# Nanobody design against a Salmonella DUF2635 protein

The binder covered a surface of the Salmonella enterica DUF2635 domain-containing protein made up of a short helix with an acidic end, a neighbouring strand and an aromatic patch. All structures and binding effects described here were predicted computationally, not measured.

Target sequence: MKTFFIKPAPGRMVRDPDTLEFLQPDGEEKPFTPYWCRRLDDGDVIEFDPNEAQPAVTAGKAKAAVVTAADVEKSA

Starting nanobody: QVQLVESGGGLVQAGGSLRLSCAASGSDFSLQFVGWYRQAPGKQREVVATSTILGLTMYADSVKGRFTISRDNDKNTVDLQMNNLKPEDTADYYCRATVLDSSGNILPYWGQGTQVTVSS

Predicted starting complex, target first:
Amino acid sequence: MKTFFIKPAPGRMVRDPDTLEFLQPDGEEKPFTPYWCRRLDDGDVIEFDPNEAQPAVTAGKAKAAVVTAADVEKSA
Amino acid sequence: QVQLVESGGGLVQAGGSLRLSCAASGSDFSLQFVGWYRQAPGKQREVVATSTILGLTMYADSVKGRFTISRDNDKNTVDLQMNNLKPEDTADYYCRATVLDSSGNILPYWGQGTQVTVSS
């Protein structure tokens, strides 16, 4: 079964119908099902990439410091 | 404010193909969950195809293998390639997307719809 990572949209509380618990604010891995697609479609949850889920709070400052070695690695 | 505008609908013979396109316009927004819905005369609106921002897709059973949803996040477009069309695919087709605005709110938007008619 395919899975994806979702979290509640800002200000929303979303209950998992199988566990009966609220989805964690920071997000959880859930099966990619029609139920969760409905929650995406309603705007109650949002999908995120767990490898990029913690963006730096200094995004503006990070842009100014982009001339580091990371620029030469080329994200493919 | 975000607007969704569909194009590509029309009259086609059974077995033919059409490509629907949905373009989103506005300022300071990001499309999140996107999809195509349809409503035939006398029937309830149903989901046809959806795509998550990271590329997971889901299709109605009746269109699997014939329809393909695609999205271009840089151009803010959502397309639906419809192949091997059948008379039962005749419907108004609607683009729908949830949109993240600059304030962090996520809200759904609908397009106005485009008619697809498949003749036998």

Numbering is sequential along each chain, not an antibody scheme. Initially, the binder's Phe33 (CDR1) lay against the helix, while its Tyr37 (framework) and Arg96 (CDR3) hydrogen-bonded to target Asp41. CDR2 covered target Phe4 and Phe32 and bonded to Glu47. Each design was made from, and compared with, the best so far: the incumbent.

## Ser102 to Pro, Pro108 to Lys

These CDR3 edits were predicted to boost binding and were kept. Pro108 had grazed target Asp41, whereas Lys108 lay against Asp42 and hydrogen-bonded to its backbone, plausibly suiting the acidic helix end. Position 102 made no steady contact either way.

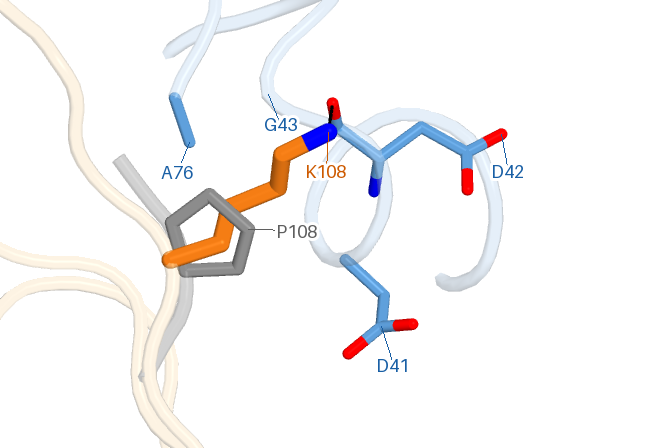
Pro108 to Lys, with the old side chain gray, the new one orange, and target Asp41, Asp42 and Gly43 blue. Here and below, any dashes link polar atoms that lie close in one sampled model; the text goes by what most predictions agree on, which may be fewer bonds.

## Leu56 to Trp, Lys108 to Leu

Computed binding went down. In CDR2, Trp56 kept leucine's contacts with target Phe4 and Phe32 and added Lys2. Leu108 still touched target Asp42 but lacked the hydrogen bond and positive charge, a possible cost.

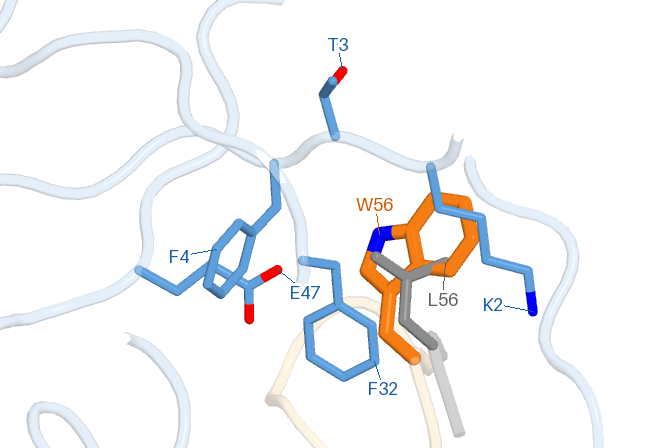
Leu56 to Trp beside target Lys2, Phe4 and Phe32.

## Arg96 to Phe, Gly104 to Leu

This CDR3 pair was far inferior by the score. The binder could not be placed reliably, leaving its new contacts unknown. Gly104 had only brushed target Val72, but Arg96 had formed a salt bridge with target Asp41, which phenylalanine cannot do.

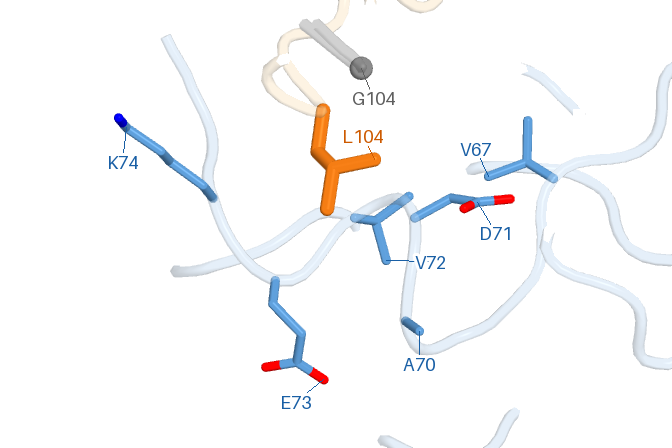
Gly104 to Leu with target Val67, Asp71 and Val72.

## Leu54 to His, Leu56 to Gln

The edits were predicted to diminish binding. His54 stayed against target Glu47 and Asp49 but lost the backbone hydrogen bond to Glu47. Gln56 traded packing against target Phe4 for a bond to the Thr3 backbone, perhaps a poor exchange on an aromatic patch.

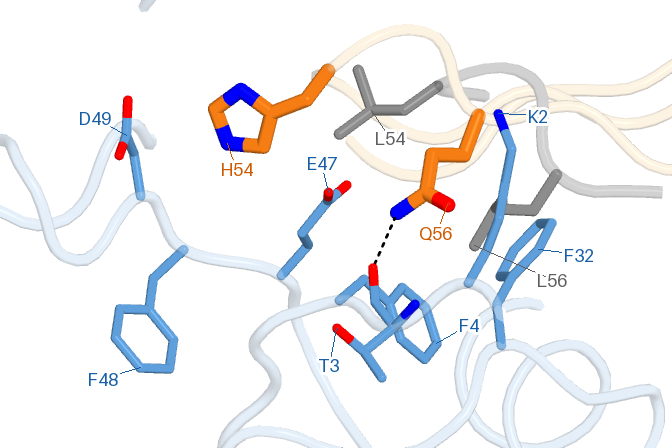
Leu54 to His and Leu56 to Gln among target Thr3, Phe4, Phe32 and Glu47.

## Gly104 to Pro, Ile106 to Val

Computed binding went up sharply, making this the incumbent. In a different pose, position 104 left target Val72 and settled against Pro10. Val106 kept isoleucine's contact with target Gly43 and added Ala9. Proline restricts the backbone and offers a nonpolar ring, so it may have shaped CDR3 for this target loop, though neither edit was tested alone.

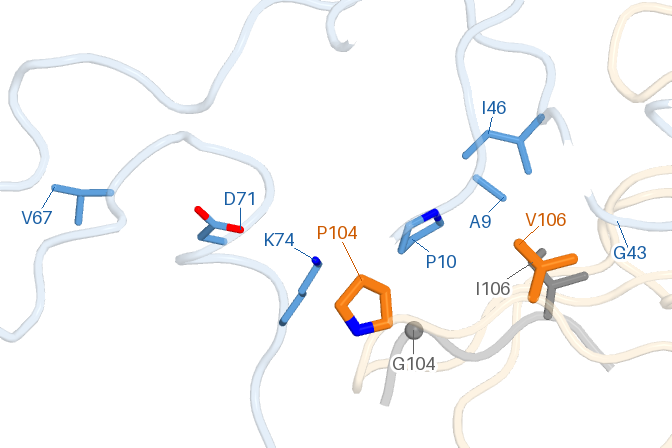
Gly104 to Pro and Ile106 to Val near target Ala9, Pro10 and Gly43.

## Thr98 to Val, Leu100 to Ile

The design was inferior by the score. In CDR3, Val98 still met target Asp41, and Ile100 gained a contact with target Ile46. Removing threonine's hydroxyl beside a carboxylate may have outweighed the extra packing.

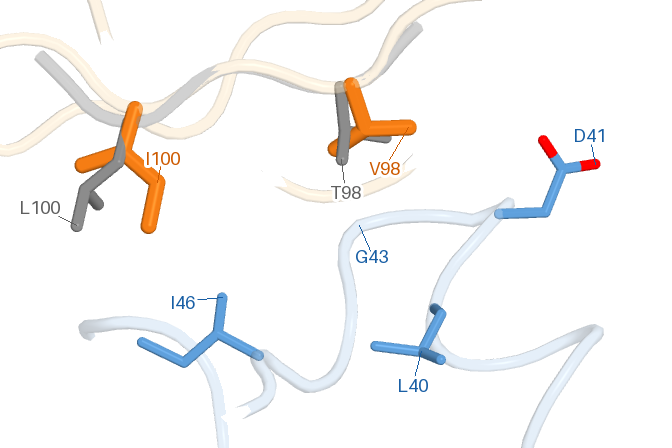
Thr98 to Val and Leu100 to Ile near target Asp41 and Ile46.

## Ile53 to Leu, Ser103 to Arg

Superior by the score, this design became the incumbent. Leu53 in CDR2 kept the backbone hydrogen bond to target Glu47, and position 103 in CDR3 remained without a steady partner. The pose shifted, but the contacts did not explain the gain.

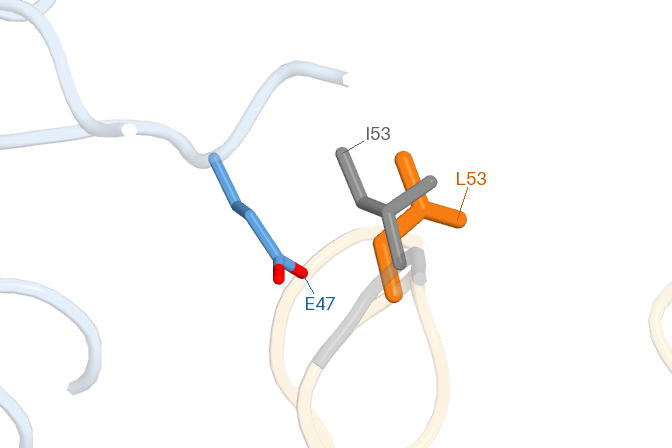
Ile53 to Leu beside target Glu47.

## Leu56 to Val, Thr57 to Tyr

Computed binding went down steeply. The shorter Val56 held target Phe32 but lost Phe4, while Tyr57, like threonine, only skimmed Phe32. The binder's Met58 also lost target Pro34, suggesting looser hydrophobic packing across CDR2.

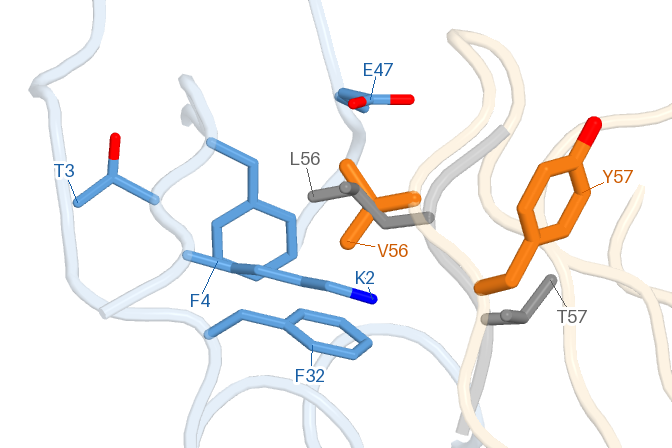
Leu56 to Val and Thr57 to Tyr near target Phe4 and Phe32.

## Leu53 to Ile, Met58 to Phe

This pair was predicted to diminish binding. Met58 had stretched along target Phe32, Thr33, Pro34 and Cys37, whereas Phe58 scarcely reached Phe32. A rigid ring may follow this surface less well than a flexible chain. Ile53 kept its backbone bond, though that reversal could also have contributed.

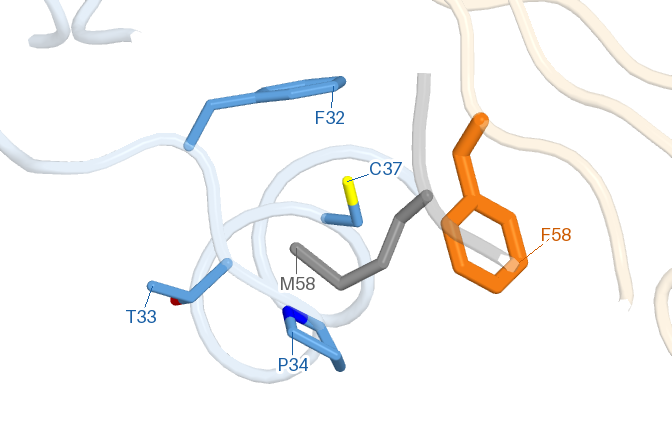
Met58 to Phe with target Phe32, Thr33, Pro34 and Cys37.

## Phe33 to Met, Pro104 to Val

By the score, the result was far inferior. Met33 preserved phenylalanine's contacts with target Cys37, Leu40 and Asp41. However, Val104 lost target Pro10 and the binder's Val106 lost target Ala9, so a displaced CDR3 was one plausible cause.

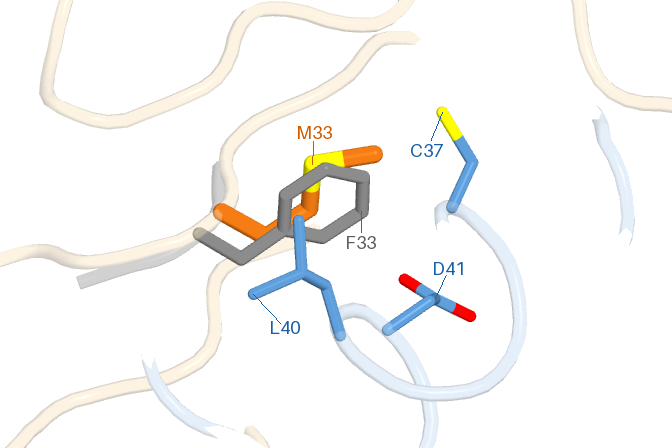
Phe33 to Met against target Cys37, Leu40 and Asp41.

## Leu54 to Arg, Thr57 to Phe

These edits were predicted to diminish binding greatly. Arg54 retained leucine's contacts and added a salt bridge to target Asp49, while position 57 still only grazed target Phe32. The contacts left the drop unexplained; a new charge pair need not repay the cost of shedding water.

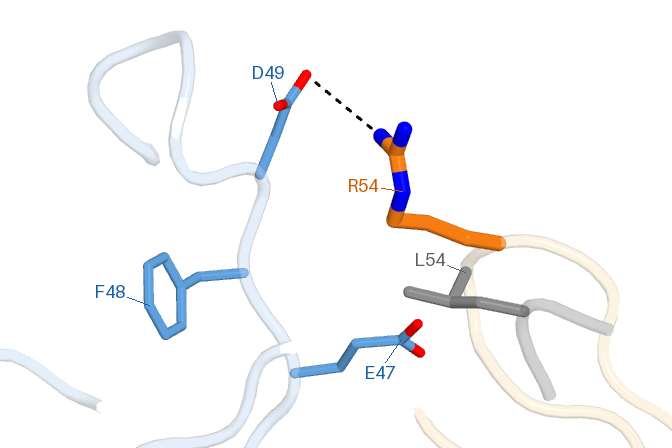
Leu54 to Arg beside target Glu47, Phe48 and Asp49.

## Phe33 to Val, Leu53 to Gly

Computed binding went far down. Val33 kept target Leu40 but lost Cys37 and Asp41, probably being too small to span the helix. Gly53 preserved the backbone bond to target Glu47 but may have loosened CDR2. The binder's Thr52, Thr98 and Val106 also lost packing.

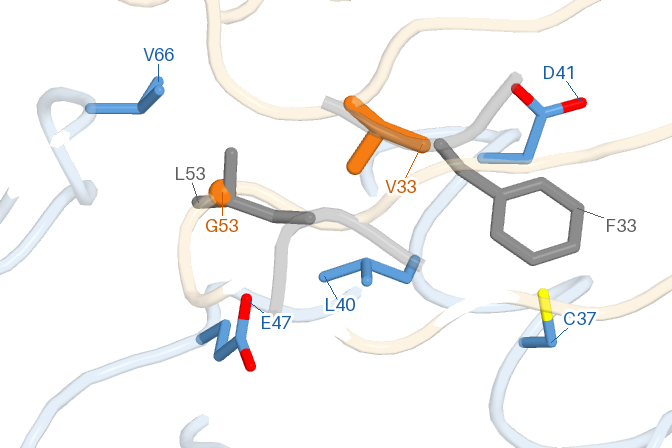
Phe33 to Val and Leu53 to Gly with target Cys37, Leu40, Asp41 and Glu47.

## Leu53 to Ile, Pro104 to Gly

Restoring these starting residues proved far inferior by the score. Ile53 still bonded to target Glu47, but Gly104 hardly met target Pro10, and the binder's Val106 again lost target Ala9. This fitted the idea that proline positioned CDR3.

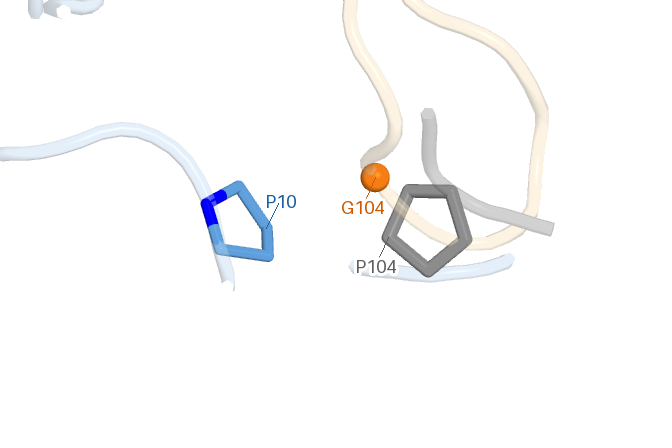
Pro104 to Gly beside target Pro10.

## Leu54 to Ile, Leu56 to Met

The pair was predicted to diminish binding markedly. Ile54 kept its bond to target Glu47 but lost Asp49. Met56 added target Lys2 and Thr3 to the aromatic contacts, so shape may have mattered more than reach.

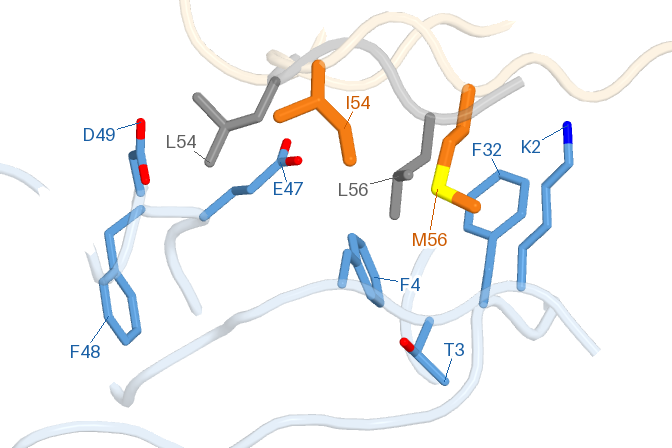
Leu54 to Ile and Leu56 to Met among target Lys2, Phe4, Phe32, Glu47 and Asp49.

## Leu54 to Asn, Pro104 to Tyr

Computed binding went down heavily. Asn54 hydrogen-bonded to target Glu47 in place of leucine's backbone bond and lost Asp49. Tyr104 only brushed target Pro10, and the binder's Val106 lost target Ala9, suggesting that a larger ring could not replace proline's.

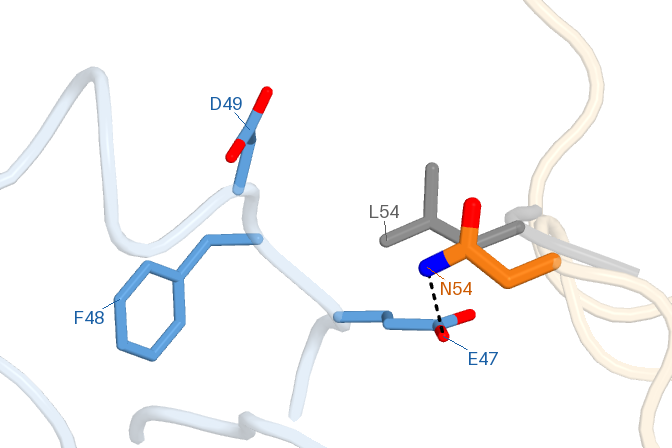
Leu54 to Asn near target Glu47 and Asp49.

## Thr52 to Ile, Leu56 to Val

This CDR2 design was much inferior by the score. Ile52 kept the aromatic contacts but lacked threonine's hydrogen bond to target Glu47, and Val56 again lost target Phe4. New hydrogen bonds from the binder's Gln32 and Thr57 apparently did not compensate.

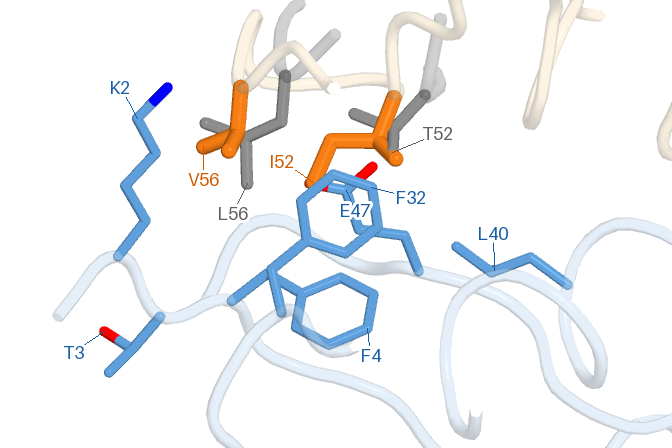
Thr52 to Ile and Leu56 to Val with target Lys2, Phe4, Phe32 and Glu47.

## Pro102 to Ser, Val106 to Ile

Computed binding was essentially unchanged, and the incumbent stayed. Position 102 still had no steady contact, while Ile106 kept target Ala9 and Gly43 and added Ile46. Both positions seemed to tolerate these swaps, unless opposing effects cancelled.

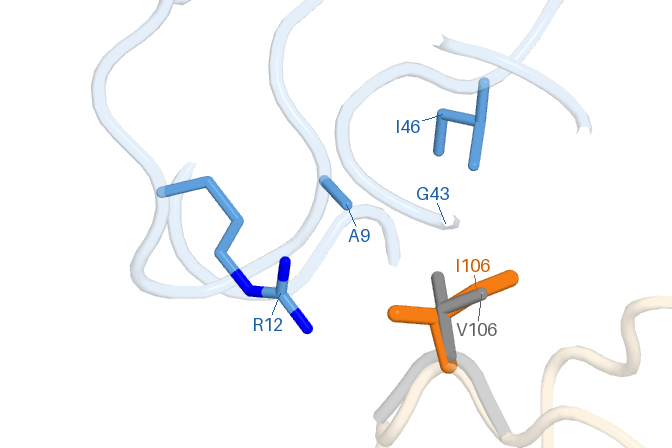
Val106 to Ile near target Ala9, Gly43 and Ile46.

## Thr52 to Val, Leu54 to Ile

These edits were predicted to diminish binding. Val52 resembled threonine in shape but lacked its hydroxyl and its bond to target Glu47, a likely cost. Ile54 exchanged target Asp49 for Phe4, which the binder's Leu56 no longer touched.

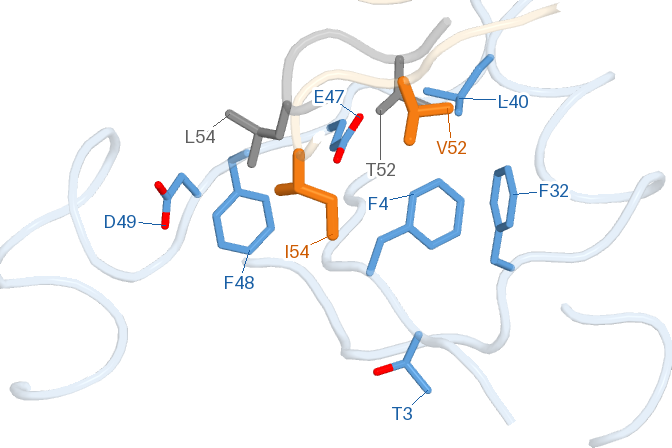
Thr52 to Val and Leu54 to Ile among target Phe4, Phe32, Glu47 and Asp49.

## The resulting nanobody

The best design emerged with Ile53 to Leu and Ser103 to Arg, and also carried Ser102 to Pro, Gly104 to Pro, Ile106 to Val and Pro108 to Lys. It was far superior to the start by the score, with a confidently predicted interface.

Final sequence: QVQLVESGGGLVQAGGSLRLSCAASGSDFSLQFVGWYRQAPGKQREVVATSTLLGLTMYADSVKGRFTISRDNDKNTVDLQMNNLKPEDTADYYCRATVLDPRPNVLKYWGQGTQVTVSS

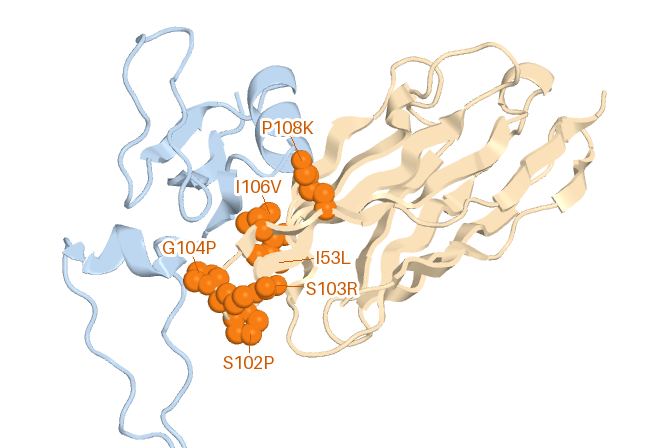
The whole complex, with the target pale blue, the binder pale orange and the changed side chains as orange spheres.

## What this target wants from a binder

Because edits came in pairs, preferences at single positions remain inferences. At the target helix, the predictions favored a broad hydrophobic side chain at binder position 33 and a flexible one at 58. Target Asp41 and Asp42 suited polar or positive partners, namely the binder's Tyr37, Arg96, Thr98 and Lys108.

In CDR2, the predictions favored a hydroxyl at 52 and backbone bonds from leucines 53 and 54 to target Glu47, with binder Leu56 covering target Phe4 and Phe32. In CDR3, they favored Pro104 against target Pro10 and a branched aliphatic residue at 106.

They argued against removing polar partners of the target's acids, shrinking binder positions 33 or 56, placing aromatics at 57 or 58, and replacing Leu54 or Pro104. Added contacts alone did not reliably raise computed binding.